Biochemist: What surface of the target does the binder cover?

Structural biologist: A mostly helical face of a putative GTPase-activating protein, with adjoining loops. All structures and outcomes here are computed, and none is confirmed by experiment.

Biochemist: The target reads: MLREEENKHCADCLAKQPRWASWNIGVFICIKCAGIHRNMGVHISKVKSVNLDSWTAEQVQSMRLMGNAKAKVSSYPCDS

The starting 91-residue minibinder reads: SEEERREMEAIFRIFMKILSYQALEMAHLVRKGDYRHAREKVDVRLKMTEIFLKKFRPRLTPLELRMLEMAYRDLKAFRRKLKRKHPEAFQ

Here is the predicted structure of the unmutated complex.
């Protein structure tokens, strides 16, 4: 079960309790945003259901790294 | 139509969020000294942006197109800086 911080919201629209994920991007998303990700194509976003799918260790690691980075993005500074 | 415009706005907004999620990941990897993975992530984002532009360019407004082109240039500049400072990541 992916209970990272329990109060996660859809990374894209902030809807409560997202049940989908883009595992190559590392974000949890609601069903509406999952549909939009699918429209972009699998080369951009690989979507799976959190409830119904098993997760490889690589997929879990991708979600952990990005889960900490979502929402409040600042530009990457050139000097850093 | 207005419905098609709204759909494209949602696609664009979410794609820009996808790019921003990965920017934080790249910054994190650089801070940890993991330059090979940072280079891999930059290359993935460059390719994603190219694919997105190829698929959606006719439906983008001039402003949306400019924002994506600027993001693409910034990614290329980041890649050049990474190659200059950490060439071993580009073997």
């Amino acid at each position: 079960m992916l209970r990272e911080e329990e109060n996660k919201h859809c990374a894209d629209c902030l809807a409560k309790q997202p049940r989908w994920a883009s595992w190559n991007i590392g974000v949890f998303i609601c069903i509406k945003c999952a549909g939009i990700h699918r429209n972009m194509g699998v080369h951009i976003s690989k979507v799976k259901s959190v409830n119904l799918d098993s997760w490889t260790a690589e997929q879990v690691q991708s979600m952990r790294l990005m889960g900490n980075a979502k929402a409040k993005v600042s530009s990457y500074p050139c000097d850093s | 139509s207005e419905e098609e415009r709204r759909e494209m706005e949602a696609i664009f907004r979410i794609f820009m969020k996808i790019l921003s999620y990965q920017a934080l990941e790249m910054a994190h990897l650089v801070r940890k000294g993991d330059y090979r993975h940072a280079r891999e992530k930059v290359d993935v984002r460059l390719k994603m942006t190219e694919i997105f532009l190829k698929k959606f360019r006719p439906r983008l407004t001039p402003l949306e197109l400019r924002m994506l082109e600027m993001a693409y240039r910034d990614l290329k500049a980041f890649r050049r800086k990474l190659k200059r400072k950490h060439p071993e990541a580009f073997q």

What does F15N/K17I do in the binder's first helix?

Structural biologist: The start has no reliable pose, so neither old residue has known partners. Predicted binding is weaker, and the placement stays uncertain, leaving the drop unexplained. We keep the start, since only improvements carry forward.

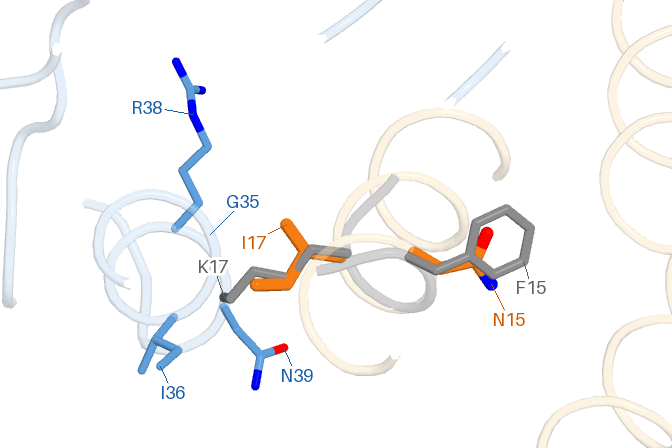
F15N/K17I near target Ile36 and Asn39, with the old binder laid onto the new pose, old side chains gray, new ones orange and target residues blue. Only one of the repeated predictions is pictured each time, with dashes for its possible hydrogen bonds; some don't hold up in repeat predictions, and the text doesn't count them.

Biochemist: And E25S/F52H, one swap in each of the first two helices?

Structural biologist: Again, the old contacts are unknown. The pair scores below the start, with no trustworthy pose to show why.

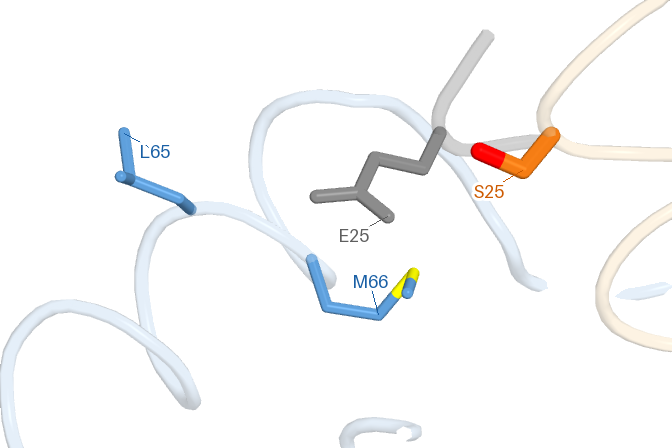
E25S beside target Leu65 and Met66.

Biochemist: What about S20A/E25D?

Structural biologist: Neither first-helix residue has an assignable partner. Predicted affinity is essentially unchanged, and the binder still finds no definite seat.

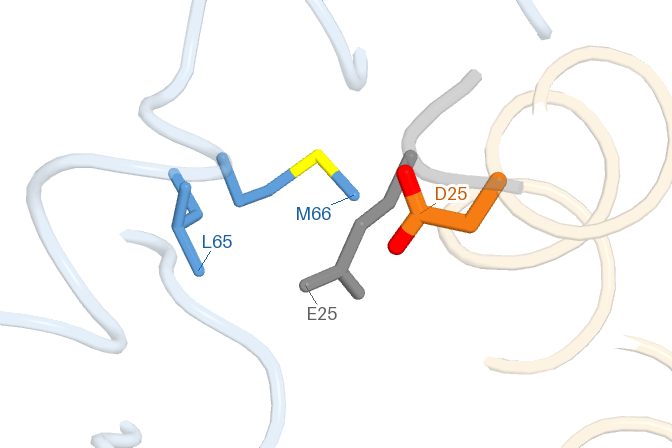
E25D beside target Leu65 and Met66.

Biochemist: K17R/H28F?

Structural biologist: Lys17 and His28 likewise have no established contacts. Predicted binding is far stronger, making this the best design so far. A clear pose appears: binder Arg17 lies against target Asp12 and hydrogen-bonds to its backbone, while binder Phe28 nestles among target Leu65, Asn68, Ala69 and Lys72. A nonpolar ring plausibly suits the hydrocarbon there better than histidine, though this step cannot divide the credit.

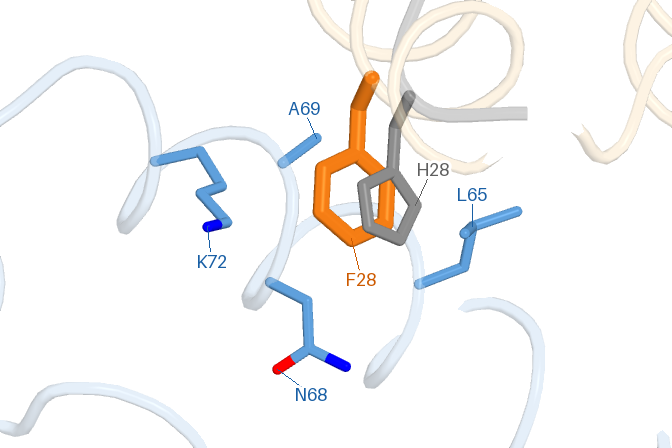
H28F among target Leu65, Asn68, Ala69 and Lys72.

Biochemist: Building on that, what does F28H/M48V do?

Structural biologist: Phe28 fills that patch, and Met48, on the second helix, meets target Ile25 and Ile44. Predicted affinity falls sharply, and the pose becomes uncertain. Histidine is more polar and valine has less reach, so either could undermine hydrophobic packing.

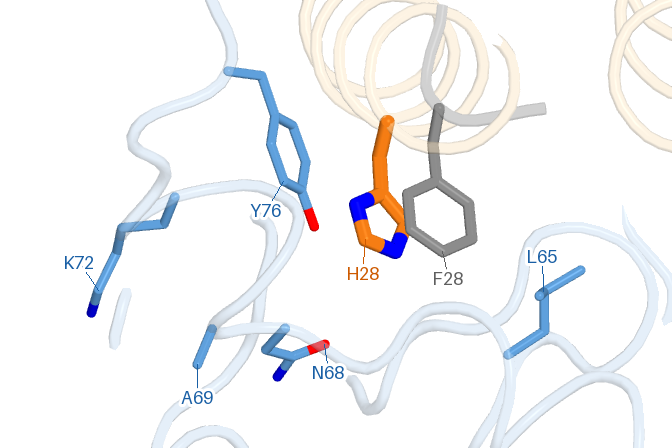
F28H among target Leu65, Asn68, Ala69, Lys72 and Tyr76.

Biochemist: H37Y/I51T, both in the second helix?

Structural biologist: Binder His37 grazes target Leu65, and Ile51 rests on target His43 and Ile44. The pair is expected to hurt badly, leaving no dependable pose. Threonine may be too small and polar for the Ile44 surface, but the tyrosine could also be responsible.

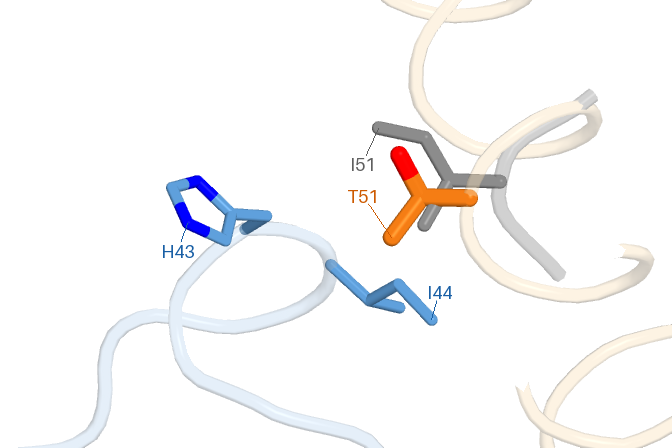
I51T beside target His43 and Ile44.

Biochemist: How about R31T/H37F?

Structural biologist: Arg31 brushes target Lys72, and binder His37 is at the edge of target Leu65. This scores far below the best design so far. Phe37 now presses on Leu65, binder Leu29 loses that contact, and Thr31 has no consistent partner. These modest shifts don't explain so large a drop.

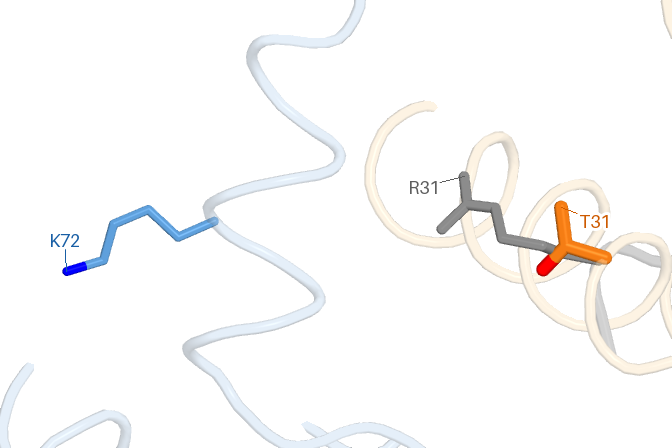
R31T near target Lys72.

Biochemist: F15Y/Q22Y puts two tyrosines into the first helix.

Structural biologist: Phe15 covers target Met40 and Ile44, while Gln22 skims target Ile25 and Met66. Predicted binding is much weaker. Tyr15 keeps its partners and Tyr22 just reaches target Asn24 and Ile25, but binder Arg17 loses its hydrogen bond, and binder Leu29 and Met48 come off Leu65 and Ile25, respectively. The added bulk may shift the whole binder.

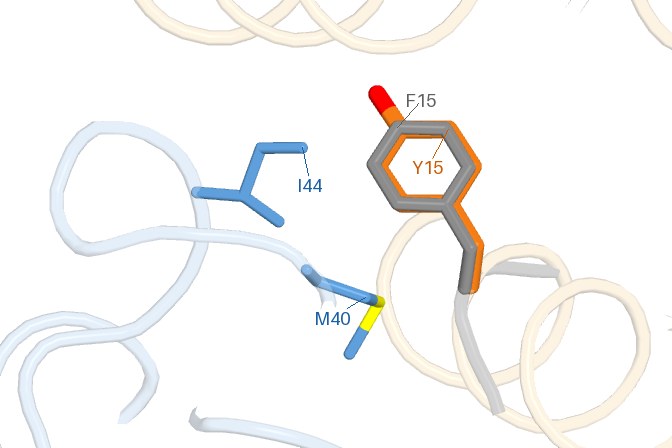
F15Y against target Met40 and Ile44.

Biochemist: And L29D/H37F?

Structural biologist: Binder Leu29 leans on target Leu65, which binder His37 only grazes. The swaps are predicted to destabilize the complex severely, and no firm pose remains. Phe37 still allowed a pose alongside Thr31, so I suspect the aspartate, a charge set against a leucine.

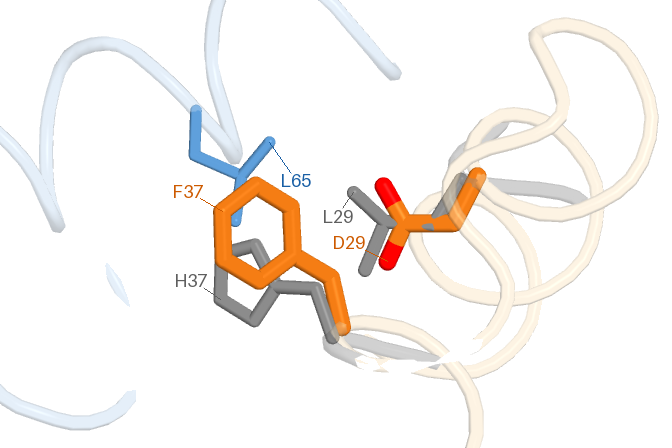
L29D/H37F near target Leu65, with the variant laid onto the earlier design's pose.

Biochemist: What does I14Y/F28Y do?

Structural biologist: Ile14 sits among target Asp12, Cys33, Ile36, His37 and Met40, and Phe28 occupies the Leu65 patch. Predicted affinity falls steeply, and the placement is no longer clear. Tyrosine could crowd the first site or bury an unpaired hydroxyl in the second.

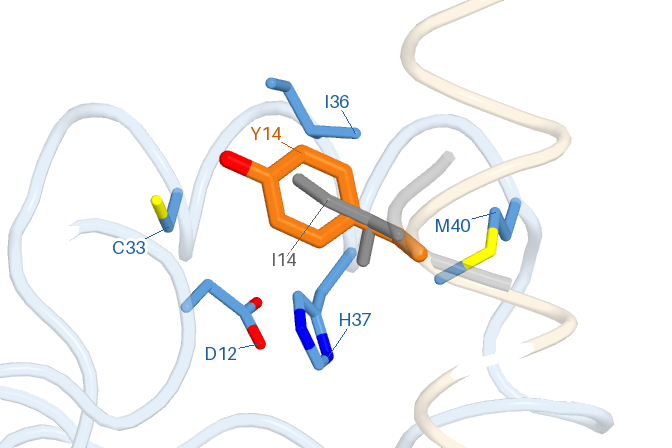
I14Y among target Asp12, Cys33, Ile36, His37 and Met40.

Biochemist: E25P/F28Y?

Structural biologist: Glu25 lies along target Leu65 and Met66, a helical turn from binder Phe28 in its patch. The variant scores far lower and lacks a credible pose. Proline probably disrupts the helix, so tyrosine's own effect remains unresolved.

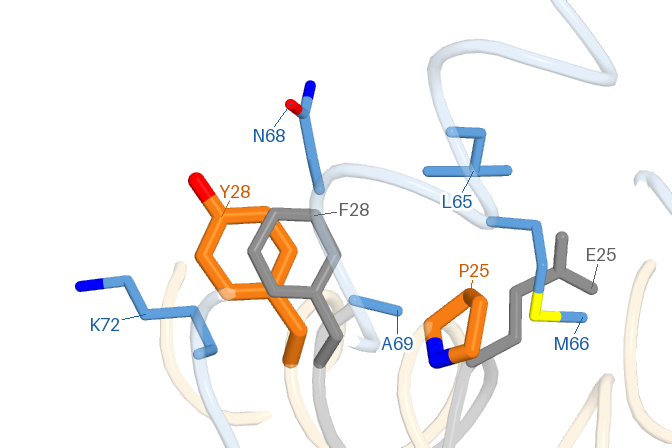
E25P/F28Y near target Leu65, Met66, Asn68, Ala69 and Lys72, with the variant laid onto the earlier design's pose.

Biochemist: What about L24V/K41Q?

Structural biologist: Leu24 meets target Val73, and Lys41, on the second helix, lightly touches target Leu65. Predicted binding is far weaker, with the pose unresolved. Valine is shorter and less suited to helices than leucine, which may matter, though losing the lysine could too.

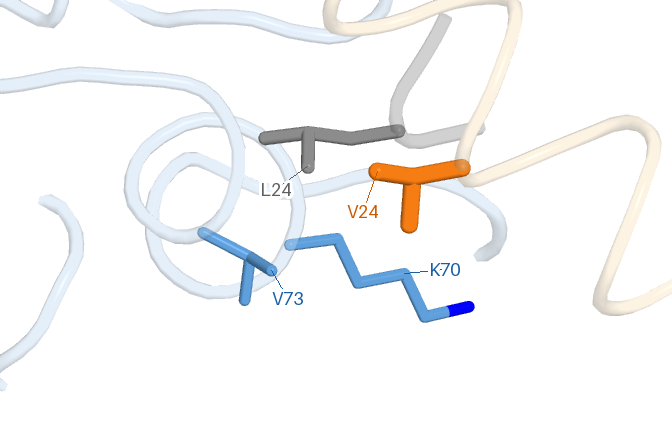
L24V near target Lys70 and Val73.

Biochemist: I14E/E25D?

Structural biologist: Ile14 fills the hollow by target Ile36 and Met40, and Glu25 runs along target Leu65 and Met66. These swaps are expected to hurt greatly, and the binder loses its defined position. Glutamate would bury a charge near target Asp12, while aspartate offers less hydrocarbon for packing.

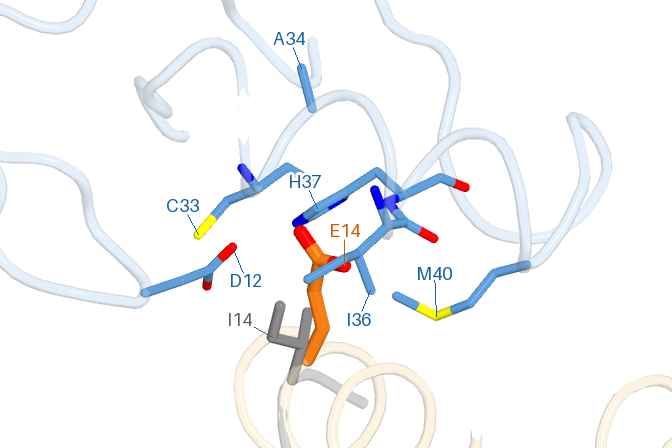
I14E near target Asp12, Cys33, Ile36, His37 and Met40, with the variant laid onto the earlier design's pose.

Biochemist: And R17S/K55R?

Structural biologist: Arg17 hydrogen-bonds to target Asp12's backbone, and Lys55 to the backbone of target Asn39 and Met40. Predicted affinity holds about level, so neither swap is kept. Arg55 preserves both bonds, and Ser17 hardly reaches Asp12. Binder Tyr21 gains bonds to Asp12's backbone and side chain, perhaps compensating, although it leaves target Lys70 and binder Glu7 loses its bond to Asn39.

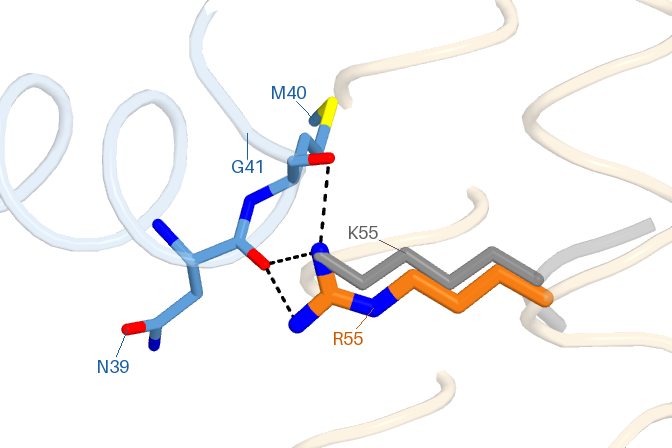
K55R beside target Asn39, Met40 and Gly41.

Biochemist: A10V/R17K?

Structural biologist: Ala10 just touches target Ile36, and Arg17 holds Asp12. The pair scores about the same and is set aside. Val10 sits more fully on Ile36, while Lys17 only brushes target Ala11 and Asp12. Binder Ile14 loses target Cys33, and binder Lys55 its bond to Met40. Arginine seems dispensable, which suggests that Phe28 drove the earlier gain.

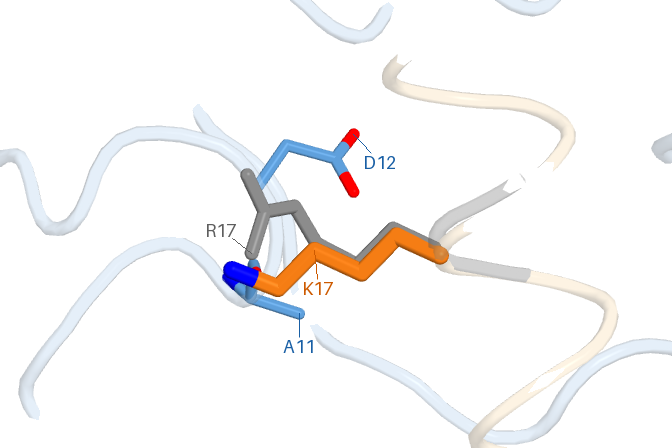
R17K near target Ala11 and Asp12.

Biochemist: What does I14A/R17K do?

Structural biologist: Ile14 occupies its hollow, and Arg17 again starts on target Asp12. Predicted binding is much weaker, without a reliable pose. Since Lys17 was tolerated alongside Val10, the likelier cause is alanine leaving the hollow underfilled.

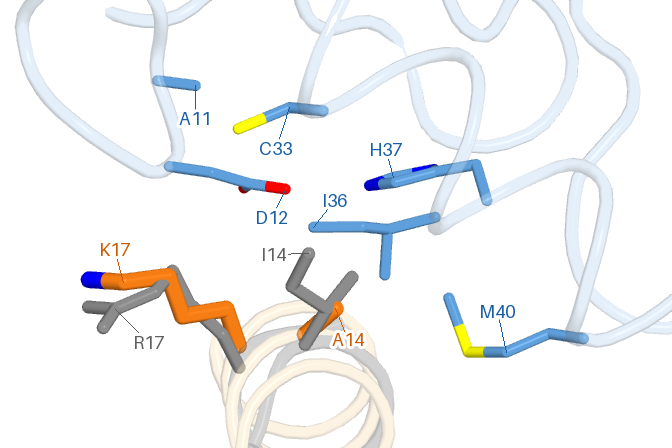
I14A/R17K near target Ala11, Asp12, Cys33, Ile36, His37 and Met40.

Biochemist: F28M/R31Y?

Structural biologist: Phe28 lies between target Leu65 and Lys72, and Arg31 grazes that lysine. Predicted affinity falls a long way, and the pose is in doubt. Flexible methionine may be a poor substitute for a flat ring, but Tyr31 could contribute.

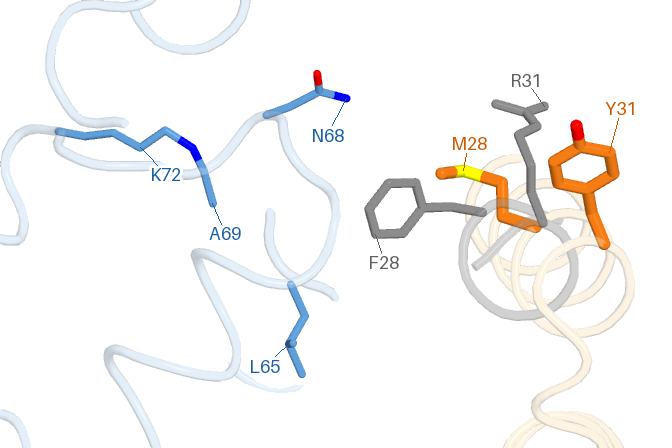
F28M/R31Y near target Leu65, Asn68, Ala69 and Lys72.

Biochemist: And K32E/F56Y?

Structural biologist: Lys32, in the first helix, has no lasting target contact, and Phe56, in the second, rests on target Met40. The pair is predicted to stabilize the complex and becomes the best design so far. Tyr56 keeps Met40 and adds a hydrogen bond to target Asn39, a plausible source of the gain, though Glu32, still without a partner, may contribute indirectly. Binder Leu24 gains target Ala69 and Lys70, while binder Glu7, Ile18 and Leu29 lose Asn39, Met40 and Leu65, respectively.

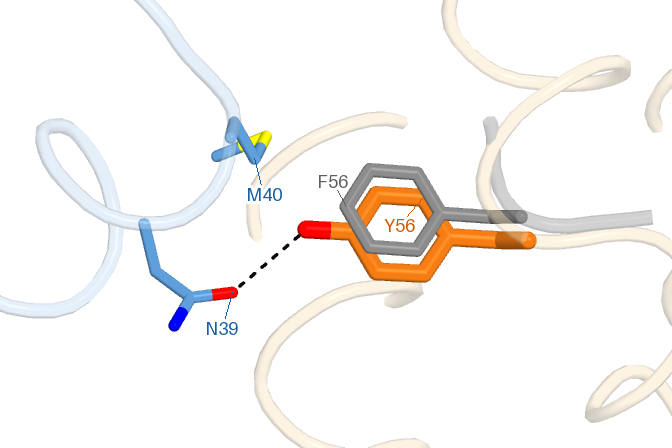
F56Y beside target Asn39 and Met40.

Biochemist: Which design is best overall?

Structural biologist: The one carrying K17R/H28F/K32E/F56Y, which scores far above the start and has a confidently predicted interface: SEEERREMEAIFRIFMRILSYQALEMAFLVREGDYRHAREKVDVRLKMTEIFLKKYRPRLTPLELRMLEMAYRDLKAFRRKLKRKHPEAFQ

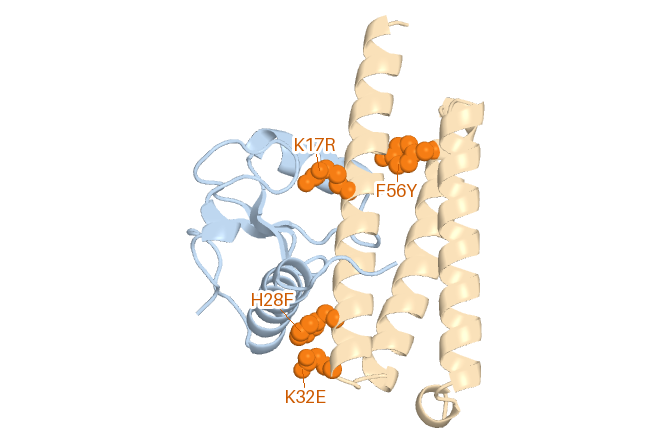
The final complex, with the target pale blue, the binder pale orange and side chains that differ from the start as orange spheres.

Biochemist: So what does this target want from a binder?

Structural biologist: The predictions favor broad hydrophobic coverage with hydrogen bonds at the rim. On the first helix, that means phenylalanine at 28 against target Leu65 and Ala69, leucine at 24 against Val73, and isoleucine at 14 in the hollow by Ile36. Binder Tyr21 and Glu25 cover target Met66, and binder Ile11 and Ile18 add nonpolar packing.

Binder Phe15, Met48, Ile51 and Phe52 gather around target Ile44. At the rim, lysine or arginine at 55 and tyrosine at 56 can hydrogen-bond to target Asn39, while position 17 appears tolerant.

The predictions argue against shrinking the packing residues, putting charges in place of nonpolar ones, adding tyrosines to the first helix's contact face, or placing proline within that helix. Because the swaps came in pairs, each individual preference remains an inference.